Scientist: A phenylalanine sits in a loop on the target, surrounded by hydrophobic strands and acidic helices. What protein is this?

Colleague: A bifunctional nuclease family protein from a Thermoproteota archaeon, possibly just one domain. All structures and effects here come from computation, with no experiment behind them.

Scientist: The target reads: MSEFVKTRVAGLMALETPLGPSPVVLLEDDKERILLIVIGRAEASSIAVALEGRESEVPLSHDVFLDAMKKFGITLREARIYGIEGQRFLAKLILESSAGTREIEARPSDSIALALRAEVPITVSEDVMEQASFSKSELLGEEGAEEAE

The starting nanobody, our first template, reads: QVQLQESGGGLVQAGESLRLSCAASGGTISNYNLGWFRQAPGKEREFVASIKNSDGSTYAMDFVKGRFTISRDNSKNTLYLQMNSLKPEDTAVYYCAANQVRLSGGRLWFGDYWGQGTQVTVSS

Predicted starting complex, target first:
Amino acid sequence: MSEFVKTRVAGLMALETPLGPSPVVLLEDDKERILLIVIGRAEASSIAVALEGRESEVPLSHDVFLDAMKKFGITLREARIYGIEGQRFLAKLILESSAGTREIEARPSDSIALALRAEVPITVSEDVMEQASFSKSELLGEEGAEEAE
Amino acid sequence: QVQLQESGGGLVQAGESLRLSCAASGGTISNYNLGWFRQAPGKEREFVASIKNSDGSTYAMDFVKGRFTISRDNSKNTLYLQMNSLKPEDTAVYYCAANQVRLSGGRLWFGDYWGQGTQVTVSS
Repeated sequence: MSEFVKTRVAGLMALETPLGPSPVVLLEDDKERILLIVIGRAEASSIAVALEGRESEVPLSHDVFLDAMKKFGITLREARIYGIEGQRFLAKLILESSAGTREIEARPSDSIALALRAEVPITVSEDVMEQASFSKSELLGEEGAEEAE
Repeated sequence: QVQLQESGGGLVQAGESLRLSCAASGGTISNYNLGWFRQAPGKEREFVASIKNSDGSTYAMDFVKGRFTISRDNSKNTLYLQMNSLKPEDTAVYYCAANQVRLSGGRLWFGDYWGQGTQVTVSS
């Protein structure tokens, strides 16, 4: 039995990689655990728009997707990050309609972007948080303290 | 950078116990989140158990909970996995791992370090 915890988007940052900086979204739970999820630049931009509450002059892809769902009577209820496979986080969308509840596999980035717009929970399984999260203090506590490689 | 070396694997009968060790050098294990993973032939590597550097809390996956215990000895710079009530399904190469994240210059840096693995074989 797997338990899910609610998270919020704590921010967007860059992660240094051998191929250059990559966007990372930070999900924080109520225990100050931070999950780091590497995402694409377009998805990071979409998440940033949602976080800032900005209105685009034209709908973004995530806006269009939600509008299409609404027009067909489908409600997004939750975005879940439910597993890790290899180096990838696994996510799904929990959808409801007159046909009942359905789940759709989706990238964590798209799931987060949609959940923010729909103002629904972004949850992470306890197993994923235990396996992959960092404490907020460990992110902050040794900043610049040592130049150890 | 930290370097990790597993030991303590071997062939045992179902129901028996083994203790795996992971000796670290080139870094202090208390500065890392530490974990054990395993990989059976033809399967993906899977997480088994971890210790967080922030508070020393431990976590183990349900398939080993109550049977496996992760621990560390900071004075010996060594991570352990005590494996009790072993089953044939536990047969795998076991890897220790260390990771850390650093915020420097407004950017994140991620370190991920692995040992070479030690074979555990459980016969019925």

Numbering is sequential, and edits are always to the nanobody. Take alanine in place of Leu103 and leucine in place of Gly105, both in CDR3. Does that design gain or lose affinity?

Colleague: Leu103 rests on the target's Met13 and Glu143, while Gly105 has no steady partner. Predicted affinity falls sharply, and no reliable pose emerges. Lost hydrophobic cover or a less flexible loop could be responsible.

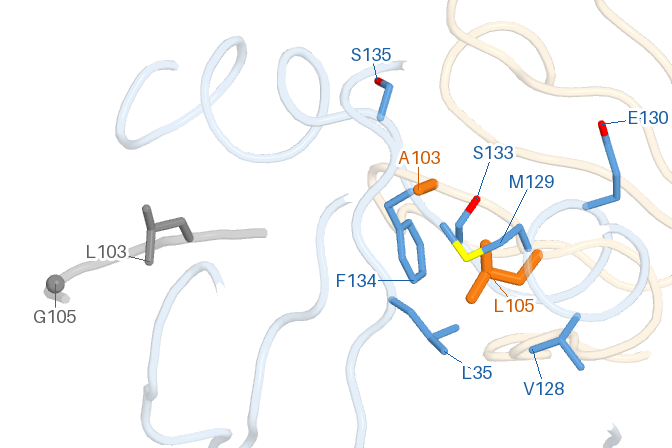
Alanine at 103 and leucine at 105 overlaid near the target's Met129 and Phe134, with old side chains gray, new ones orange and target residues blue. Dashes in these pictures mark polar contacts in a single prediction; the discussion ignores those that don't recur across predictions.

Scientist: How does serine in place of Lys52, with isoleucine in place of Ser104, look?

Colleague: Lys52, in CDR2, hydrogen-bonds to the target's backbone at Glu130 and Ser133; Ser104 makes no lasting contact. The prediction is very poor, with no dependable pose. Serine is probably too short for those bonds, though either edit could be at fault.

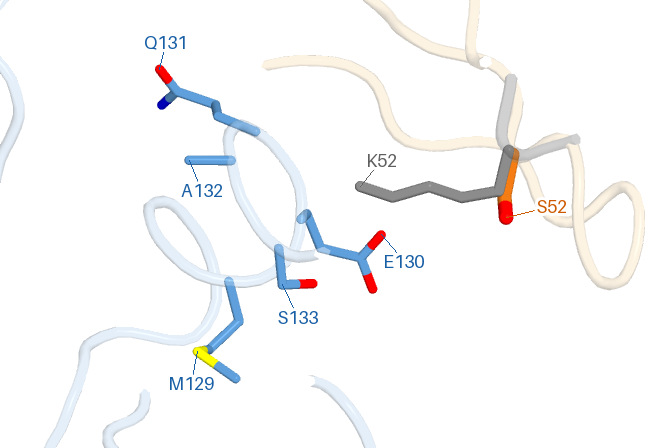
Serine at 52 overlaid near the target's Glu130 and Ser133.

Scientist: Is binding worse or better with glycine in place of Asn99?

Colleague: Asn99, in CDR3, leans on that loop phenylalanine, the target's Phe134. Modelled binding is far worse, and the placement is uncertain. Glycine removes the side chain and may also loosen the base of CDR3.

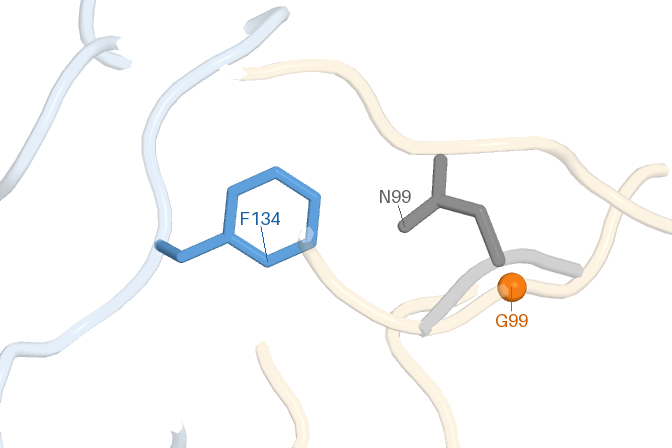
Glycine at 99 overlaid beside the target's Phe134.

Scientist: Is binding preserved with tryptophan in place of Lys52, isoleucine in place of Ser104 and asparagine in place of Gly105?

Colleague: Of these, only Lys52 holds the target, through its backbone bonds. Predicted binding is greatly reduced. With three edits and no trustworthy pose, the cause is unclear.

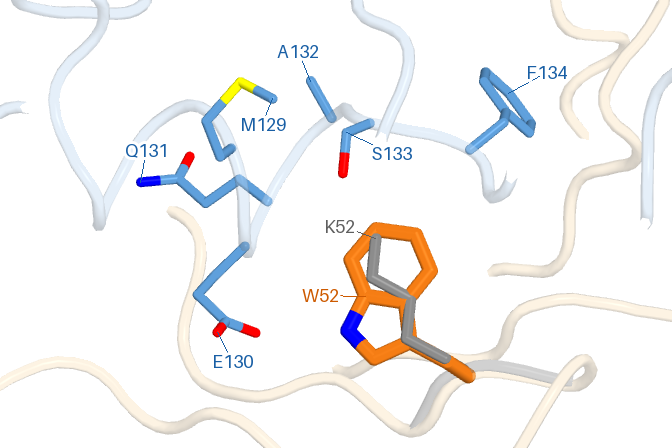
Tryptophan at 52 overlaid near the target's Glu130, Ser133 and Phe134.

Scientist: Does valine in place of Leu103, with tyrosine in place of Ser104, gain or lose affinity?

Colleague: Leu103 covers the target's Met13 and Glu143, and Ser104 is free. Computed affinity drops steeply, without a settled pose. Valine may fall short of Met13, or tyrosine may crowd the loop.

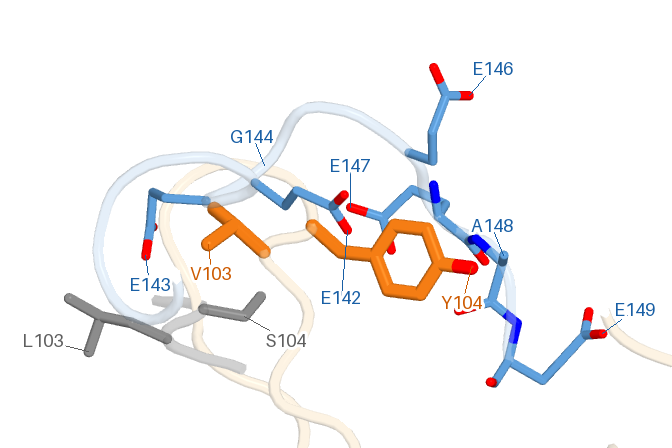
Valine at 103 and tyrosine at 104 overlaid near the target's Glu143 and Glu146.

Scientist: How does histidine in place of Lys52 look alone?

Colleague: Lysine supplies those bonds to the target's Glu130 and Ser133. The outlook is very poor: predicted binding deteriorates and the pose is unreliable. This template seems to depend on the long, charged side chain, which suits backbone carbonyls at a helix end.

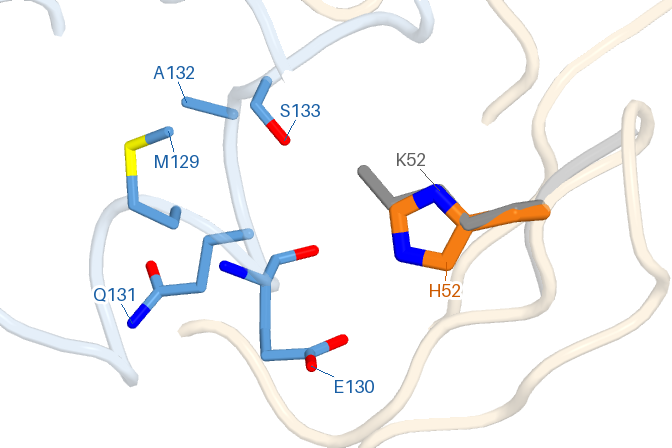
Histidine at 52 overlaid near the target's Glu130 and Ser133.

Scientist: Is binding worse or better with histidine in place of Trp109?

Colleague: Trp109, in CDR3, lies against the target's Glu16. Predicted binding is better, so this becomes the template. Histidine keeps that contact, and framework Phe37 now meets the target's Gln131, although Arg107 stops packing on Glu16. A smaller, more polar ring may suit the acidic neighbor.

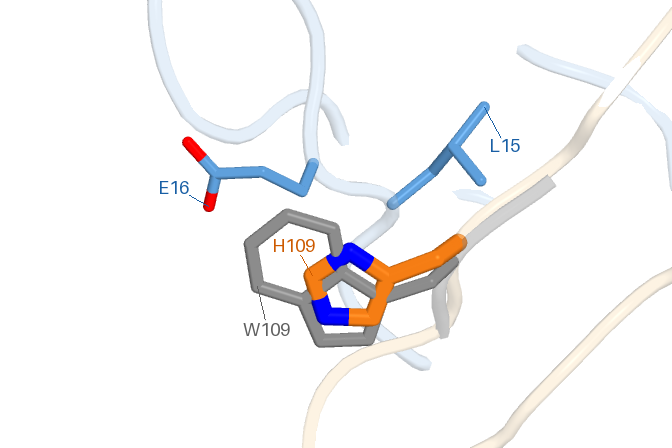
Histidine at 109 beside the target's Leu15 and Glu16.

Scientist: Is binding preserved with arginine in place of each of Asn53, Asn99 and Gln100?

Colleague: Asn53 grazes the target's Glu138, Asn99 packs against Phe134, and Gln100 just brushes it. Modelled binding is preserved and improved, and all three edits carry forward. In a shifted pose, Arg53 forms a salt bridge with the target's Glu146, Arg99 bonds to the Gln131 backbone, and Arg100 meets Glu147. Positive charge plausibly complements this acidic tail, but no single edit can take the credit.

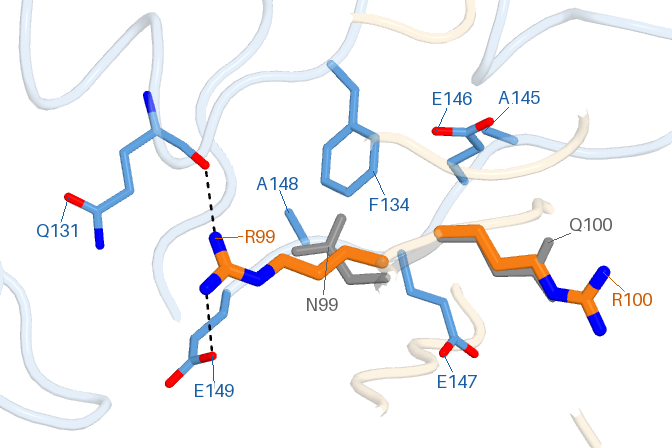
Arginines at 99 and 100 near the target's Gln131, Phe134 and Glu147.

Scientist: Take serine in place of Lys52, threonine in place of Arg107 and alanine in place of Asp112. Is affinity gained or lost?

Colleague: Lys52 now bonds to the target's backbone at Met129, Glu130 and Ser133. Arg107 pairs with Glu16 and touches Pro21, while Asp112 has no partner. Predicted affinity is about the same, so the template stays. Ser52 and Ala112 make no steady contact, but Thr107 lies along the target's Ala14, Leu15 and Glu16. That packing, or the newly added arginines, may make the lysine dispensable.

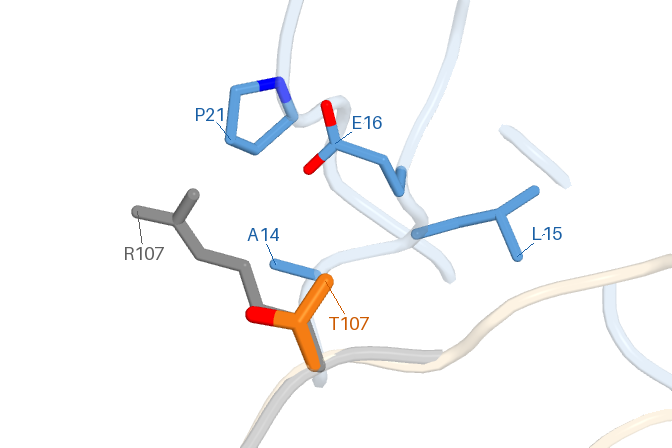
Threonine at 107 beside the target's Ala14, Leu15 and Glu16.

Scientist: How do threonine in place of Val101, phenylalanine in place of Leu103 and valine in place of Leu108 look?

Colleague: Val101 sits on the target's Leu36, Phe134 and Leu139, and Leu103 on Met13. Leu108 covers Met13, Leu15 and Val24, with backbone bonds to Ala14 and Glu16. Predicted binding deteriorates badly. Most contacts survive, though Thr101 loses Leu36 and Val108 trades Val24 for it. Perhaps this greasy patch dislikes a hydroxyl or altered shapes, but the edits can't be separated.

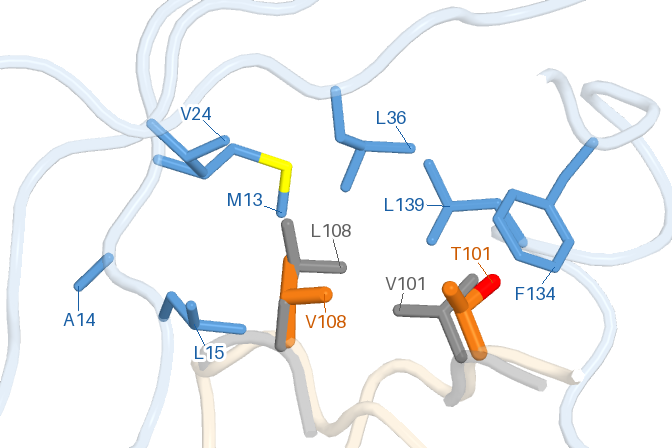
Threonine at 101 and valine at 108 among the target's Leu15, Leu36 and Phe134.

Scientist: Is binding worse or better with lysine in place of Arg100?

Colleague: Arg100 rests against the target's Glu147. Computed binding is essentially unchanged, and arginine stays. Lysine forms a salt bridge with that glutamate, so either positive side chain seems to serve.

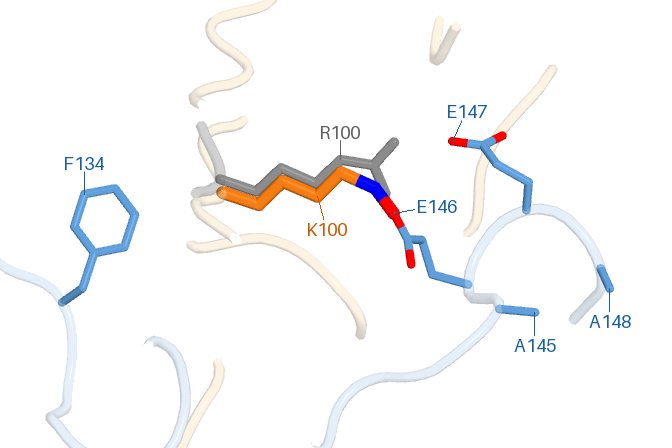
Lysine at 100 near the target's Glu147.

Scientist: Is binding preserved with threonine in place of Asp112?

Colleague: Asp112 has no regular contact with the target. Predicted binding is reduced. Threonine makes none either, but Asn33 and Phe47 lose their holds on the target's Ser133 and Glu130, while Arg99 gains a bond to Ala132. The effect looks indirect, perhaps through loop shape.

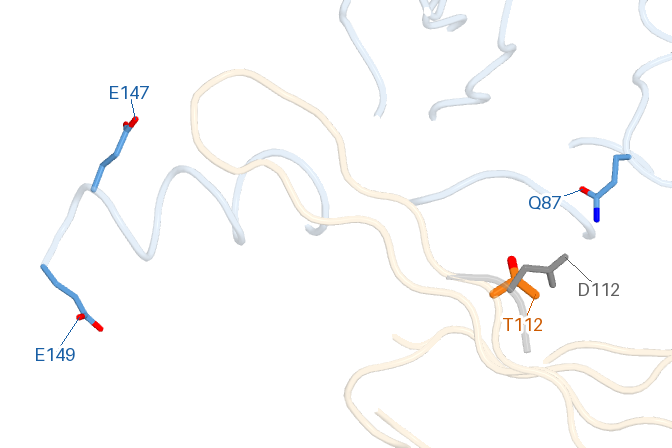
Threonine at 112 with the target's Gln87, Glu147 and Glu149.

Scientist: Does tryptophan in place of Lys52, with aspartate in place of Ser54, gain or lose affinity?

Colleague: Lys52 grips the target's backbone around Glu130, and Ser54 skims Ser135 and Glu138. A large loss is predicted, with no convincing pose. Removing a positive charge while adding a negative one near Glu138 may cause repulsion.

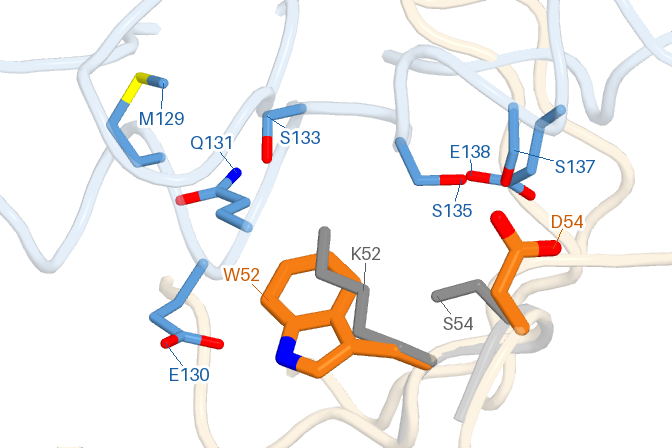
Tryptophan at 52 and aspartate at 54 overlaid near the target's Ser133 and Glu138.

Scientist: How does valine in place of Phe110, with tyrosine in place of Gly111, look?

Colleague: Phe110 touches the target's Leu15, Leu36 and Phe134; Gly111 touches nothing consistently. It's promising: predicted binding improves, giving a new template. Val110 keeps Leu15 and Phe134, and Tyr111 finds no steady partner. The pose shifts, with Leu108 taking up Leu36 as Val101 leaves it. Valine may let the loop settle, or tyrosine may brace it.

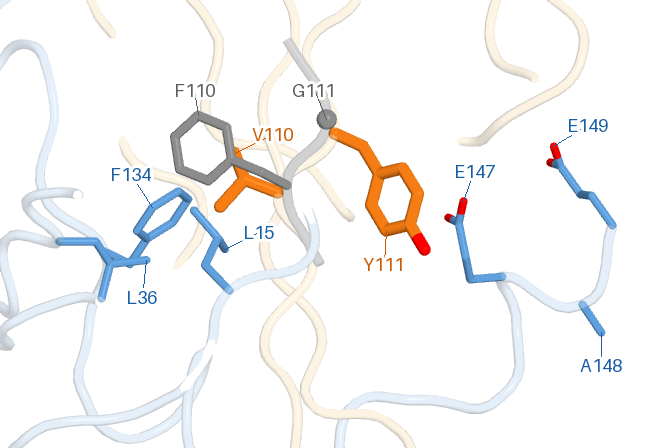
Valine at 110 and tyrosine at 111 with the target's Leu15, Leu36 and Phe134.

Scientist: Is binding worse or better with leucine in place of Ile29, tryptophan in place of Lys52 and threonine in place of Arg107?

Colleague: Ile29 lacks a target partner, Lys52 engages the target's Glu130 and Ser133, and Arg107 holds Glu16 and Pro21. Neither, by prediction, so the template stands. Leu29 stays uninvolved, Trp52 spreads over the target's Arg33, Ser133, Phe134 and Ser135, and Thr107 again lines Ala14 to Glu16. Packing may offset the lost polar bonds. Both designs that tolerate losing Lys52 carry Thr107, though their templates also differ from the start.

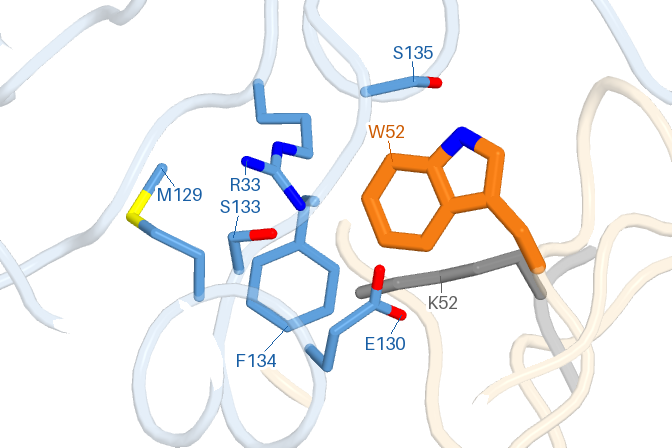
Tryptophan at 52 beside the target's Arg33, Ser133 and Phe134.

Scientist: Is binding preserved with lysine in place of both Arg53 and Arg100?

Colleague: Arg53 now pairs with the target's Glu143, and Arg100 only skirts Phe134 and Glu143. Yes, modelled binding is essentially preserved, and the arginines remain. Lys53 just brushes Glu138, and Lys100 Phe134. With the salt bridge gone, overall charge may matter more than a particular pairing.

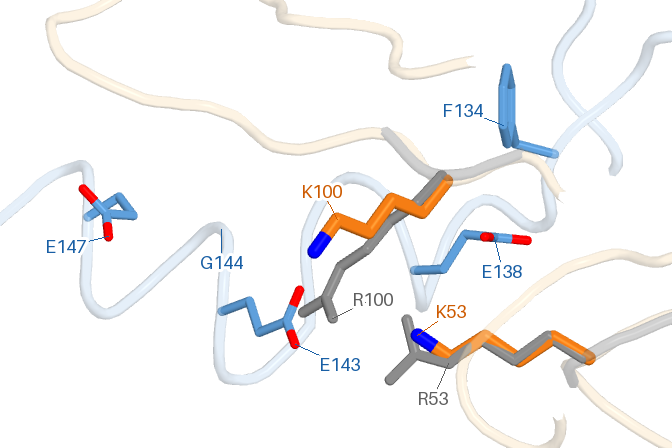
Lysines at 53 and 100 near the target's Phe134, Glu138 and Glu143.

Scientist: Does phenylalanine in place of Val101 gain or lose affinity?

Colleague: Val101 nestles against the target's Phe134, Glu138 and Leu139. Predicted affinity falls heavily. The ring keeps those neighbors, but Leu108 loses the target's Leu139 and Tyr59 loses Glu126, although Arg53 gains a salt bridge to Glu138. The extra bulk probably pries the surfaces apart.

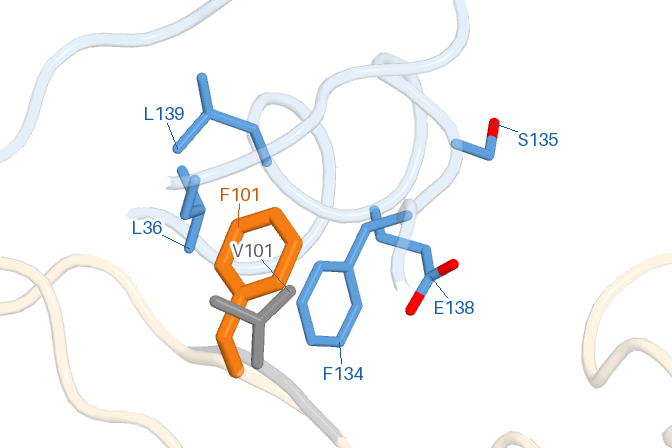
Phenylalanine at 101 among the target's Phe134, Glu138 and Leu139.

Scientist: How does serine in place of Asn31 look?

Colleague: Asn31, in CDR1, hardly reaches the target's Glu146. It's unremarkable, with predicted binding unchanged, so the edit isn't kept. Serine has no steady contact, and Arg53 settles against the target's Glu138. Position 31 appears peripheral.

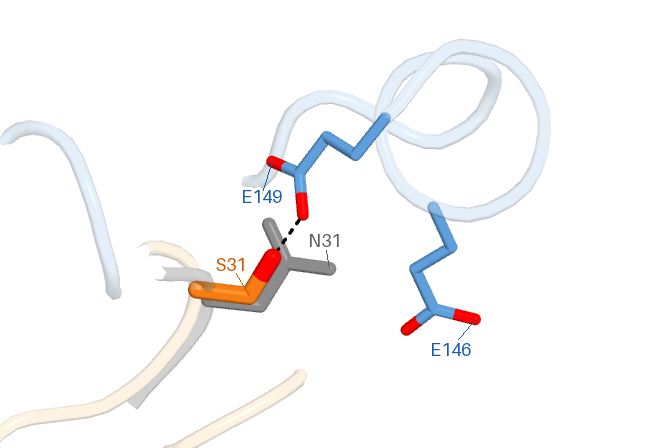
Serine at 31 near the target's Glu146 and Glu149.

Scientist: Which design comes out best overall?

Colleague: The one with Arg53, Arg99, Arg100, His109, Val110 and Tyr111. It is predicted to bind far better than the start, with a confidently modelled interface.

Its sequence is: QVQLQESGGGLVQAGESLRLSCAASGGTISNYNLGWFRQAPGKEREFVASIKRSDGSTYAMDFVKGRFTISRDNSKNTLYLQMNSLKPEDTAVYYCAARRVRLSGGRLHVYDYWGQGTQVTVSS

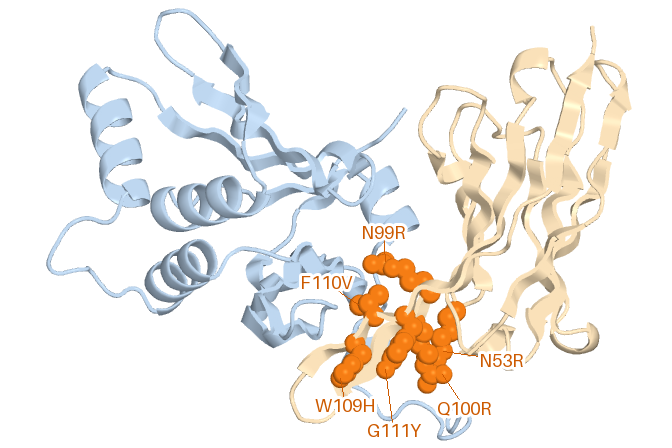
The final complex, with the target pale blue, the nanobody pale orange and the changed side chains as orange spheres.

Scientist: So what does this target want from a binder?

Colleague: The predictions favor aliphatic side chains at nanobody positions 101, 103, 108 and 110, covering the target's Met13, Leu15, Leu36, Phe134 and Leu139, with Leu108 also bonding backbone to backbone at Ala14 and Glu16. They favor histidine over tryptophan at 109, arginine at 99 near Phe134, and positive charge at 53 and 100 toward the acidic tail. Tyr59 and the framework phenylalanines lie along the target's helix from Glu126 to Gln131, and lysine is the safest choice at 52, at that helix's end.

They disfavor a bulky ring at 101, glycine at 99 and threonine at 112. Replacing Leu103, editing 104 or 105, and putting aspartate at 54 also look risky, though those edits appear only in combinations.